Mutating an antibody Fv against a bacterial DUF433 protein

The surface the binder covers on this bacterial DUF433 domain-containing protein is built from helices and the loops beside them, and it mixes aromatic, aliphatic and charged side chains. All structures and outcomes here come from computation, and none was measured by experiment.

Target sequence: MKGARTMQAVASWISKKADRCGGDACIRDTRIPVWVLVGYRRLGTTDHEILRAYPTLLAGDLEAAWDYLAKNPEEIATAIRENQEGADGFVE

Starting Fv: VH: EVQLVQSGAEVKKPGSSVKVSCKASGYDITYNVSHWVRQAPGQSLEWIGYIFNFDTNTDYNQKFKNRATLTVDNPTNTAYMELSSLRSEDTAFYYCVNITARDDYWGQGTLVTVSS VL: DIQLTQSPSTLSASVGDRVTITCRASESLPYLDGDSLTWFQQKPGKAPKLLMYAASTLGSGVPSRFSGSGSGTEFTLTISSLQPDDFATYYCQQELSLPTSFGQGTKVEVK

A model of the two together, with the target as the first chain:
Amino acid sequence: MKGARTMQAVASWISKKADRCGGDACIRDTRIPVWVLVGYRRLGTTDHEILRAYPTLLAGDLEAAWDYLAKNPEEIATAIRENQEGADGFVE
Amino acid sequence: EVQLVQSGAEVKKPGSSVKVSCKASGYDITYNVSHWVRQAPGQSLEWIGYIFNFDTNTDYNQKFKNRATLTVDNPTNTAYMELSSLRSEDTAFYYCVNITARDDYWGQGTLVTVSS
Amino acid sequence: DIQLTQSPSTLSASVGDRVTITCRASESLPYLDGDSLTWFQQKPGKAPKLLMYAASTLGSGVPSRFSGSGSGTEFTLTISSLQPDDFATYYCQQELSLPTSFGQGTKVEVK
């Protein structure tokens, strides 16, 4: 199998479990929180740039993340706000 | 300013191990991936593997899978690469690389020399 | 695994010259908006510097005299008017599949 990041037939999903990512919505079993990806998107980062930064993500994963954001905007906004109040966050 | 600062050069005997550190400053590595790449003098680059810093999942180039170990210490913002069973052909500059969604950050490189 | 072959291995050029470097992949590198092909510049004693990704997208702070083209298995890096700062070694990298891999490099040196 070649091109697993772009040509893999693996279905994308969002998981939300108390014992993973502190209960935040995450991409499949990767433990990458949706709010992190949305944070980058808010800064103007392209999908390609995000996929390059996270080798375990598939292109379909971003589509799933953006669909989740569209359906749960207040949840994601809250997660971003709560995680930006501490030492966590993006490189300036 | 974002910086990746690696530990100093090492001279090692065949059969021993080396552990290279990579301390980040100016950003929190927790939600990023740390890659390790090496370059023998005068040669091209070779990918060793990556570690996903917040969940410590790793993936390795098959060439190194039984000898390389990638770890991270998130509280100190430091990633580590250990290479065991060293041979002369492991003589190289070893680089940590953090590819963020905003830029690529490279450490300054660590020369590891393996000689008897 | 995907092998990358660069040509030429060494290129002698003068300031002001148009320089073209080729990277050939053993397999097609299709991706979203561009192929998964990255270019780096490296000067002696320094870490590589990102020049270009997605075959044609300039990295941050990279001068516009650098451009990339190609798709599938054939890619080129072009410097439209070589500057003194551009004498360096250039590497292509594929990021489509693991293990990610690099070309052998093209050294651009003073004629």
């Amino acid at each position: 199998m070649k091109g697993a990041r772009t040509m893999q037939a693996v279905a994308s999903w969002i998981s939300k479990k108390a014992d993973r990512c502190g209960g935040d919505a995450c991409i499949r079993d990767t433990r990458i929180p949706v709010w992190v990806l949305v944070g980058y998107r808010r800064l103007g980062t392209t999908d390609h740039e995000i996929l390059r930064a996270y080798p375990t993500l598939l292109a379909g994963d971003l589509e799933a993340a953006w669909d989740y954001l569209a359906k749960n905007p207040e949840e994601i906004a809250t997660a971003i706000r709560e995680n930006q109040e501490g030492a966590d966050g993006f490189v300036e | 300013e974002v910086q990746l600062v690696q530990s100093g050069a090492e001279v090692k005997k065949p059969g021993s191990s080396v552990k290279v550190s990579c301390k980040a400053s100016g950003y929190d590595i927790t939600y990023n991936v740390s890659h390790w790449v090496r370059q023998a003098p005068g040669q091209s680059l070779e990918w060793i593997g990556y570690i996903f810093n917040f969940d410590t999942n790793t993936d390795y180039n098959q060439k190194f899978k039984n000898r390389a170990t990638l770890t991270v210490d998130n509280p100190t913002n430091t990633a580590y690469m250990e290479l065991s069973s060293l041979r002369s052909e492991d003589t190289a500059f070893y680089y940590c690389v953090n590819i963020t969604a905003r830029d690529d950050y490279w450490g300054q490189g660590t020369l590891v020399t393996v000689s008897s | 695994d995907i092998q990358l072959t660069q040509s030429p291995s060494t290129l002698s050029a003068s300031v002001g010259d148009r320089v073209t470097i080729t990277c050939r992949a053993s397999e097609s590198l299709p991706y979203l908006d561009g192929d998964s092909l990255t270019w780096f510049q490296q000067k002696p004693g320094k870490a590589p510097k990102l020049l270009m990704y997605a075959a044609s997208t300039l990295g941050s702070g990279v001068p516009s005299r650098f451009s990339g083209s190609g798709s599938g298995t054939e890619f080129t890096l072009t410097i439209s008017s070589l500057q003194p700062d551009d004498f360096a070694t250039y590497y292509c990298q594929q990021e489509l599949s693991l293990p990610t891999s690099f070309g052998q490099g093209t050294k651009v040196e003073v004629k």

Binder residues carry H: for the heavy chain or L: for the light chain, while target residues have no prefix. Numbering is sequential along each chain. Each candidate is made from, and compared with, the best design so far, called the parent sequence. The starting Fv has no reliably predicted position on the target.

Candidate 1. With L:Leu32→Gln in place, predicted binding falls. A hydrophobic side chain in CDR-L1 becomes a polar amide, but neither version docks convincingly, so no contact accounts for the drop.

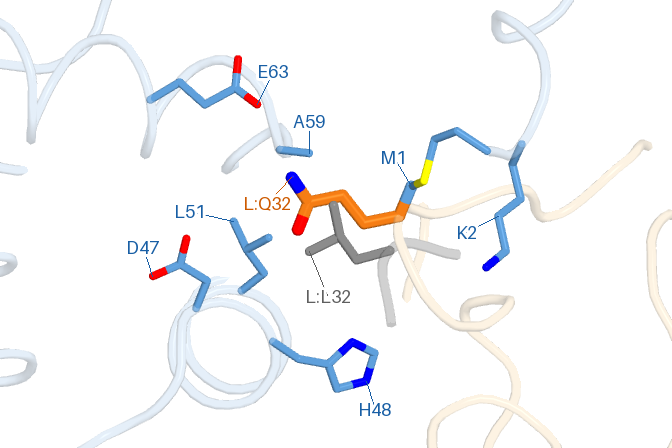
L:Leu32→Gln with the target's His48 and Leu51, showing the old side chain in gray, the new one in orange and target residues in blue. Here and below, any dashes link polar atoms that lie close in one sampled model; some don't hold up in repeat predictions, and the text doesn't count them.

Candidate 2. Judged against the parent sequence, L:Glu95→Ser confers diminished predicted binding. The mutation shortens a CDR-L3 side chain and removes its negative charge. The placement remains too uncertain to assign it a partner.

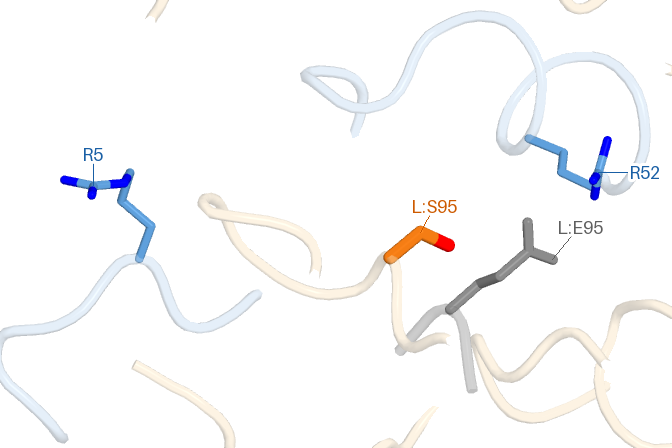
L:Glu95→Ser with the target's Arg5 and Arg52.

Candidate 3. For H:Phe52→Asp, H:Asp55→Ser and L:Leu32→Glu together, the model expects binding to fall. Acids replace hydrophobic residues in CDR-H2 and CDR-L1, while another CDR-H2 acid is removed. No dependable complex emerges to tell their effects apart.

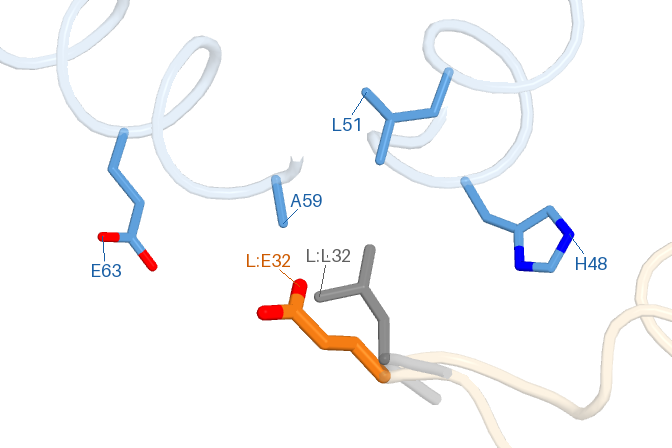
L:Leu32→Glu with the target's His48, Leu51, Ala59 and Glu63.

Candidate 4. With H:Ile99→Asp in place, modelled binding falls. A branched hydrocarbon in CDR-H3 gives way to a carboxylate, which is generally costly to bury, although the unsettled docking leaves its surroundings unknown.

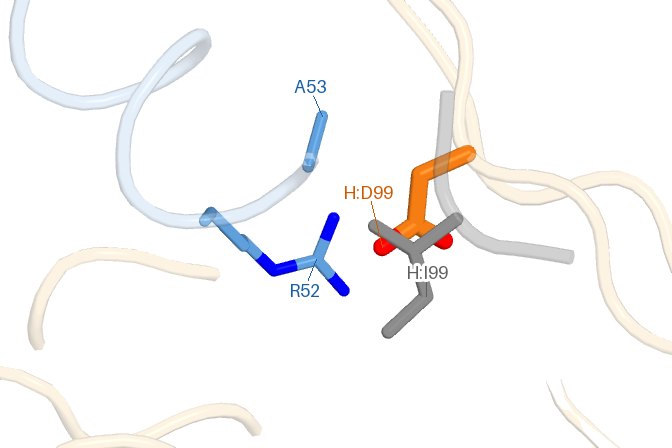
H:Ile99→Asp with the target's Arg52 and Ala53.

Candidate 5. Relative to the parent sequence, H:Phe52→Val, H:Ile99→Ala and H:Arg102→Lys confer weaker predicted binding. The first two trim hydrophobic bulk from CDR-H2 and CDR-H3, and the third preserves a positive charge in CDR-H3. Again there are no trustworthy contacts to interpret.

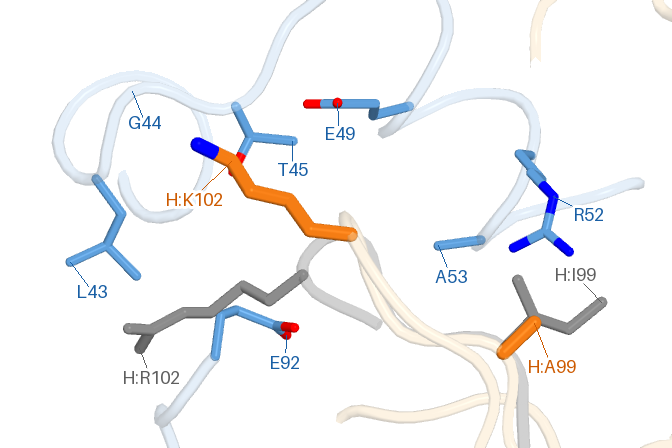
H:Arg102→Lys and H:Ile99→Ala with the target's Leu43, Thr45, Arg52 and Ala53.

Candidate 6. For H:Tyr50→Ser with L:Asp35→Glu, the model expects binding to decline. CDR-H2 loses an aromatic ring and a CDR-L1 acid grows longer. The binding mode stays unresolved, and the starting Fv remains the parent sequence.

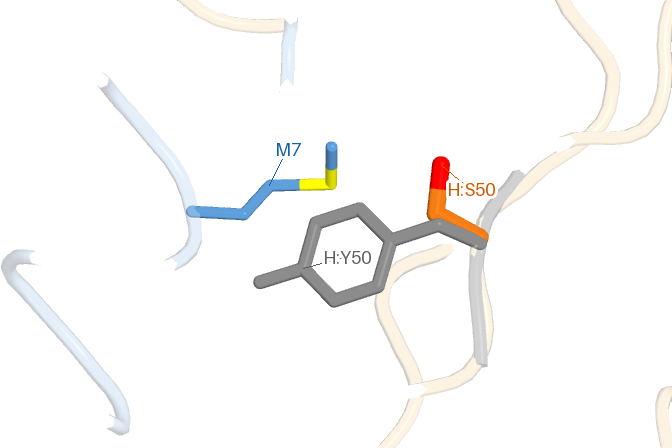
H:Tyr50→Ser with the target's Met7, the old binder being superimposed on the new pose.

Candidate 7. With H:Asp28→Asn, H:Ser34→Thr and H:Phe54→Ser in place, predicted binding rises, and the Fv takes up a defined position. In CDR-H2, H:Ser54 hydrogen-bonds to the backbone of Arg31, a role suited to a small hydroxyl side chain. In CDR-H1, H:Asn28 only grazes Ala87 and Phe90, and H:Thr34 makes no consistent target contact. The new hydrogen bond may help, but no mutation is tested alone. All three pass into the new parent sequence.

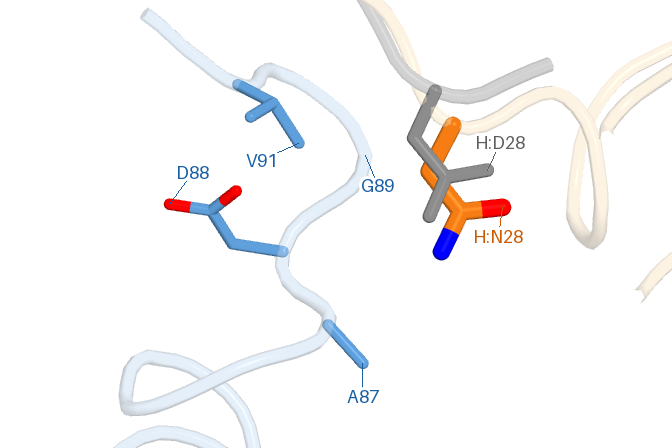
H:Asp28→Asn with the target's Ala87, Asp88, Gly89 and Val91.

Candidate 8. Judged against this parent sequence, H:Tyr31→Trp and H:Tyr50→Arg confer greatly diminished predicted binding, and the defined position is lost. In the parent, H:Tyr31 of CDR-H1 rests against Pro33, Trp35 and Val36 while its backbone hydrogen-bonds to Tyr54. H:Tyr50 lies against Pro55 and Thr56. A larger ring may not fit the first site, and a charge may not suit the second.

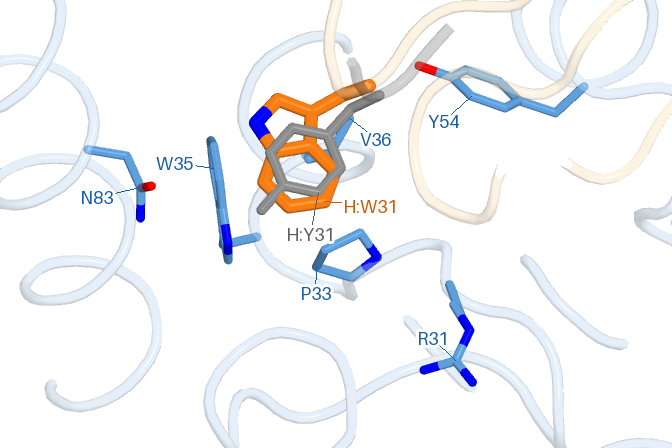
H:Tyr31→Trp with the target's Pro33, Trp35, Val36 and Tyr54.

Candidate 9. For H:Ser54→Asp with H:Asn57→Gln, both in CDR-H2, the model expects binding to fall. H:Asp54 forms a salt bridge with Arg31 in place of the serine's backbone hydrogen bond, and H:Thr56 takes over from H:Asp55 in packing against that arginine. H:Gln57 brushes Asp29 and Thr30 as well as Thr56, which the asparagine also skims. The salt bridge apparently does not repay what is given up.

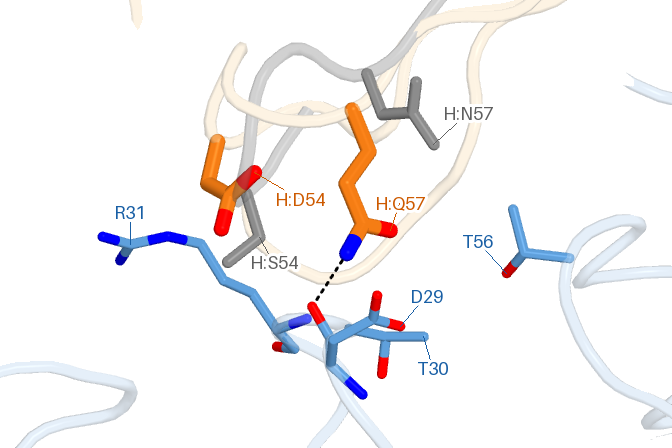
H:Asn57→Gln and H:Ser54→Asp with the target's Asp29, Thr30, Arg31 and Thr56.

Candidate 10. With H:Asn28→Met and H:Arg102→Tyr in place, predicted binding falls sharply, and the complex becomes uncertain. H:Asn28 has only glancing contacts in the parent, whereas H:Arg102 lies against Tyr40. Replacing a flexible cation with a stiff ring may spoil that fit, though the methionine could also contribute.

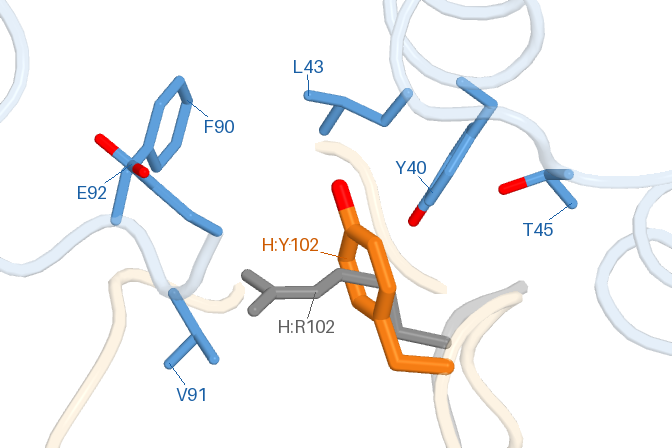
H:Arg102→Tyr with the target's Tyr40, Leu43, Thr45 and Phe90.

Candidate 11. Compared with the parent sequence, H:Tyr50→Phe, L:Glu95→Lys and L:Pro99→Leu confer much weaker predicted binding, with no reliable docking. The parent's L:Glu95 forms a salt bridge with Arg52, so a lysine would turn attraction into repulsion. That is a plausible cause, but H:Tyr50 also loses its hydroxyl, and L:Pro99, though without a steady target contact, may shape CDR-L3.

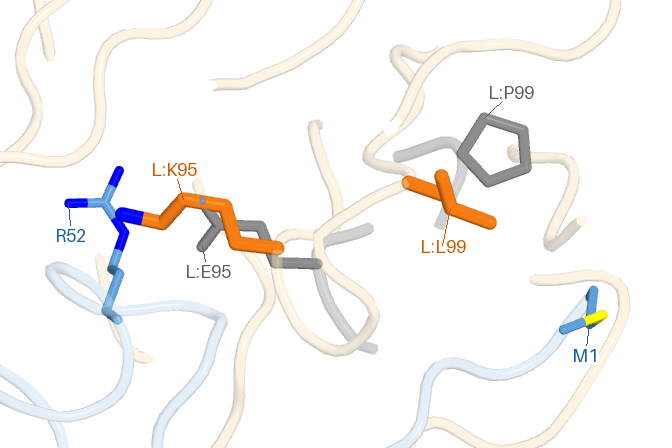
L:Glu95→Lys and L:Pro99→Leu with the target's Met1 and Arg52, the variant being superimposed on the earlier design's pose.

Candidate 12. For H:Ser54→Tyr with H:Thr100→Ser, the model expects binding to hold about level. H:Tyr54 trades the hydrogen bond to Arg31 for packing against Cys21. In CDR-H3, the threonine's faint contacts with Tyr40, Ala53 and Phe90 give way to serine contacts with Val91 and Glu92, including a hydrogen bond to the latter. L:Tyr53 reaches Arg52, while H:Ala101 leaves Ile50. Gains and losses seem to cancel, and the parent sequence is kept.

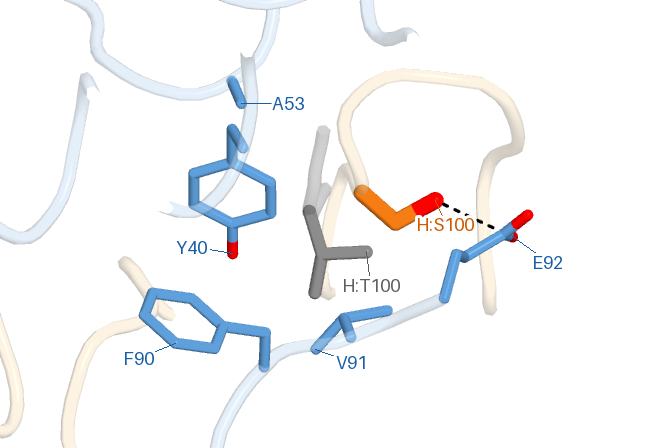
H:Thr100→Ser with the target's Tyr40, Ala53, Phe90, Val91 and Glu92.

Candidate 13. With H:Asp55→Lys, L:Tyr31→Ser and L:Tyr53→Trp in place, modelled binding drops steeply, and the Fv can no longer be placed with confidence. H:Asp55 sits against Arg31 in the parent, where a lysine could be repelled. The framework residue L:Tyr53 packs against and hydrogen-bonds to Glu49, a fit tryptophan may not reproduce. L:Tyr31 of CDR-L1 has only a marginal contact with Leu51 to lose.

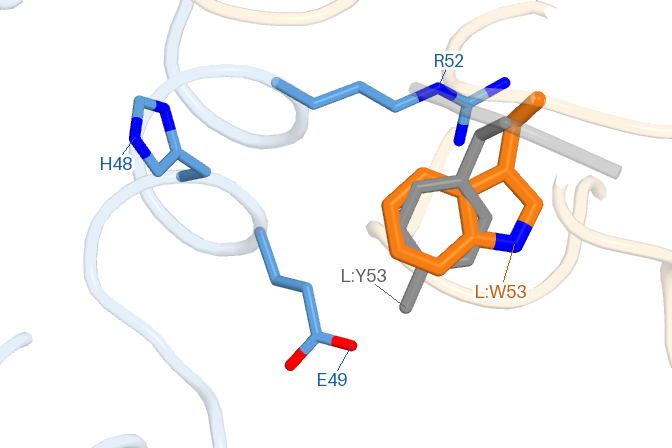
L:Tyr53→Trp with the target's His48, Glu49 and Arg52.

Candidate 14. Judged against the parent sequence, H:Tyr27→Ser, H:Asn32→Trp and H:His35→Phe confer greatly diminished predicted binding and leave the docking unresolved. In the parent's CDR-H1, H:Tyr27 meets Gly89, H:Asn32 hydrogen-bonds to Tyr40, and H:His35 just reaches Pro55. Tryptophan may crowd the site of that hydrogen bond, although any of the three could disturb the loop.

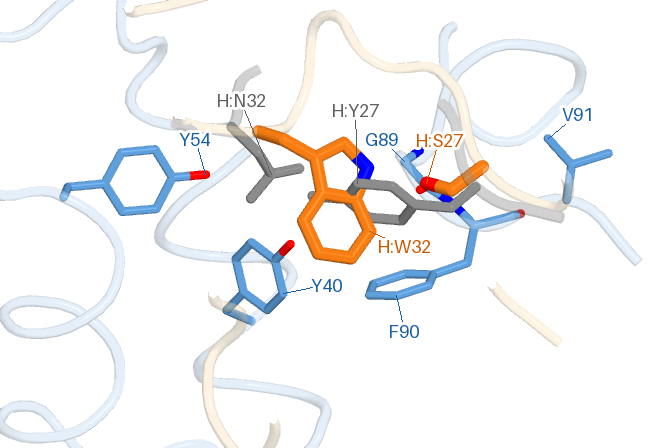
H:Asn32→Trp and H:Tyr27→Ser with the target's Tyr40, Tyr54, Gly89 and Phe90, the variant being superimposed on the earlier design's pose.

Candidate 15. For L:Ser97→Val, the model expects essentially unchanged binding. The CDR-L3 serine has no lasting target contact, and valine merely brushes Thr6. Hydrogen bonds appear from H:Arg102 to the backbone of Leu43 and from the backbone of L:Glu95 to Arg5, yet bring no clear benefit. The mutation is not retained.

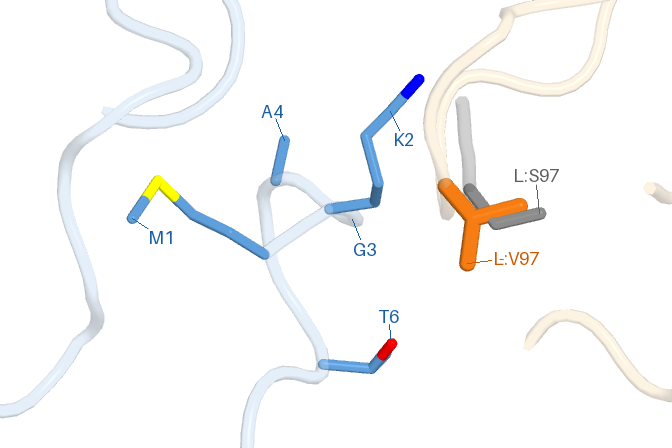
L:Ser97→Val with the target's Met1 to Ala4 and Thr6.

Candidate 16. With H:Phe52→Tyr in place, predicted binding rises. The phenylalanine packs against Arg31, Ile32 and Tyr54. Tyrosine keeps Ile32 and Tyr54, exchanges Arg31 for Pro55 and Thr56, and hydrogen-bonds to both the backbone and side chain of Thr56. L:Leu98 also gains contact with Gly3. The advantage probably comes from preserving the ring while adding a hydroxyl with partners within reach. This candidate becomes the parent sequence.

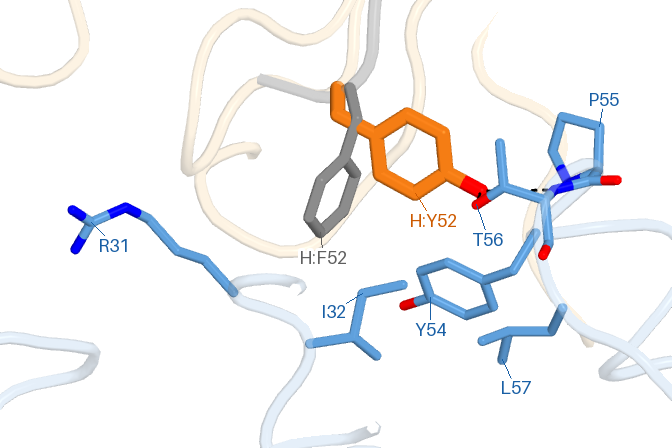
H:Phe52→Tyr with the target's Arg31, Ile32, Tyr54, Pro55 and Thr56.

Candidate 17. Judged against the parent sequence, H:Ala101→Pro and L:Tyr53→Arg confer greatly improved predicted binding. Where alanine touches Tyr40 and Ile50, proline also reaches Thr45, Ala53 and Tyr54, so it appears to fill this largely hydrophobic recess and may stiffen CDR-H3. L:Arg53 still packs against Glu49, but with a salt bridge in place of the tyrosine's hydrogen bond. H:Val33 loses contact with Pro55, and H:Ile99 with Arg52. The gain cannot be divided between the mutations, and both are carried forward.

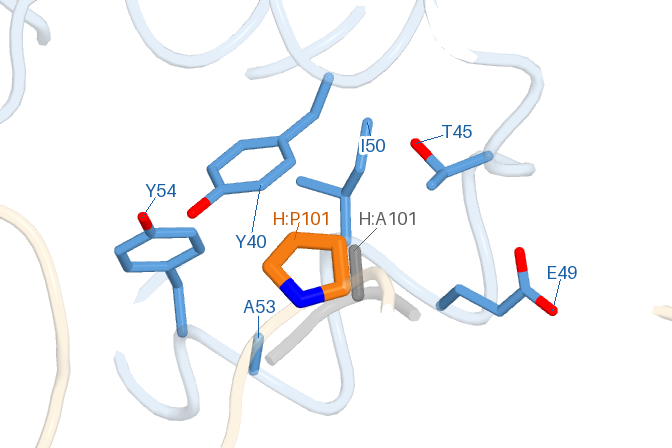
H:Ala101→Pro with the target's Tyr40, Thr45, Ile50, Ala53 and Tyr54.

Candidate 18. For H:Tyr27→Asp, H:Asn57→Gly and H:Ile99→His, the model expects binding to fall. H:Tyr27 only skims Phe90, but the aspartate lies against Asp88, bringing like charges together. H:Gly57 loses a faint contact with Thr56, while H:His99 keeps the isoleucine's contact with Ala53. The Fv shifts, perhaps through repulsion. H:Thr56 gains Arg31, and H:Arg102 hydrogen-bonds to Thr45 and the Leu43 backbone, but the H:Asn32 bond to Tyr40 and the H:Ser54 and H:Asp55 contacts with Arg31 disappear.

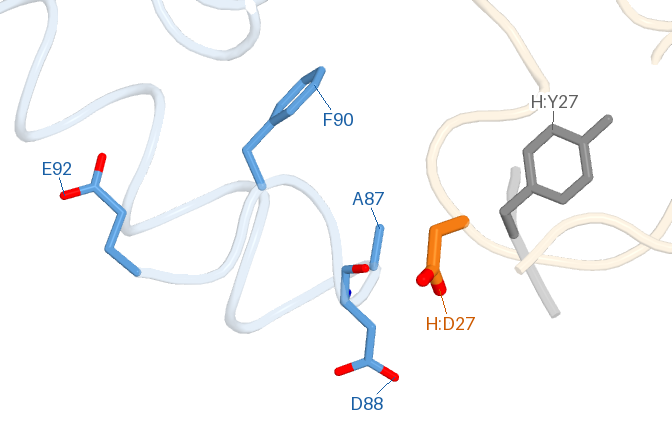
H:Tyr27→Asp with the target's Ala87, Asp88, Phe90 and Glu92.

Candidate 17 is the best design overall, with a confidently modelled interface and far stronger predicted binding than the starting Fv. It carries H:Asp28→Asn, H:Ser34→Thr, H:Phe52→Tyr, H:Phe54→Ser, H:Ala101→Pro and L:Tyr53→Arg.

Final Fv: VH: EVQLVQSGAEVKKPGSSVKVSCKASGYNITYNVTHWVRQAPGQSLEWIGYIYNSDTNTDYNQKFKNRATLTVDNPTNTAYMELSSLRSEDTAFYYCVNITPRDDYWGQGTLVTVSS VL: DIQLTQSPSTLSASVGDRVTITCRASESLPYLDGDSLTWFQQKPGKAPKLLMRAASTLGSGVPSRFSGSGSGTEFTLTISSLQPDDFATYYCQQELSLPTSFGQGTKVEVK

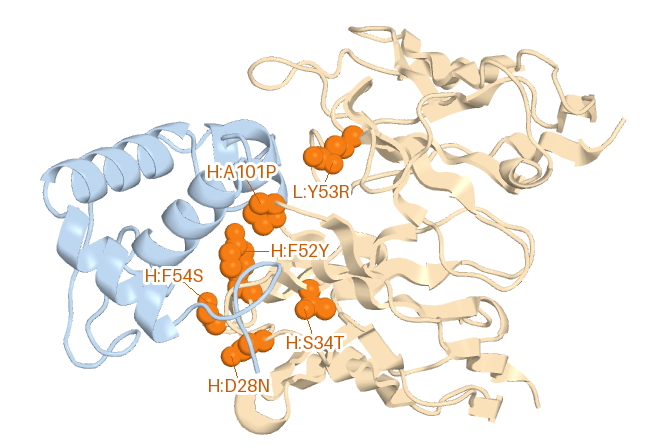
The whole final complex, with the target in pale blue, the binder in pale orange and side chains that differ from the start as orange spheres.

On this target, the predictions favor rings against the nonpolar surface: H:Tyr31 on Pro33, Trp35 and Val36, H:Tyr50 on Pro55, and H:Pro101 among Tyr40, Ile50 and Tyr54. The best-isolated preference is for tyrosine at H:52, combining packing with hydrogen bonds to Thr56. Aliphatic side chains complete the fit, with H:Val33 on Tyr54, H:Ile99 on Ala53, and L:Leu32 on His48 and Leu51. Small polar residues serve at H:Asn32, facing Tyr40, and at H:Ser54 and H:Asp55, facing Arg31, while H:Arg102 lies along Tyr40, Leu43 and Thr45.

The predictions also favor complementary charges, with L:Arg53 opposite Glu49 and the acids L:Glu95 and H:Asp104 opposite Arg52. They discourage lysine facing Arg31 or Arg52, an acid beside Asp88, tryptophan at H:31, H:32 or L:53, and replacement of H:Tyr50, although these warnings all rest on combined mutations. An added salt bridge or hydrogen bond does not by itself ensure better predicted binding, and appears most useful when the surrounding fit is preserved.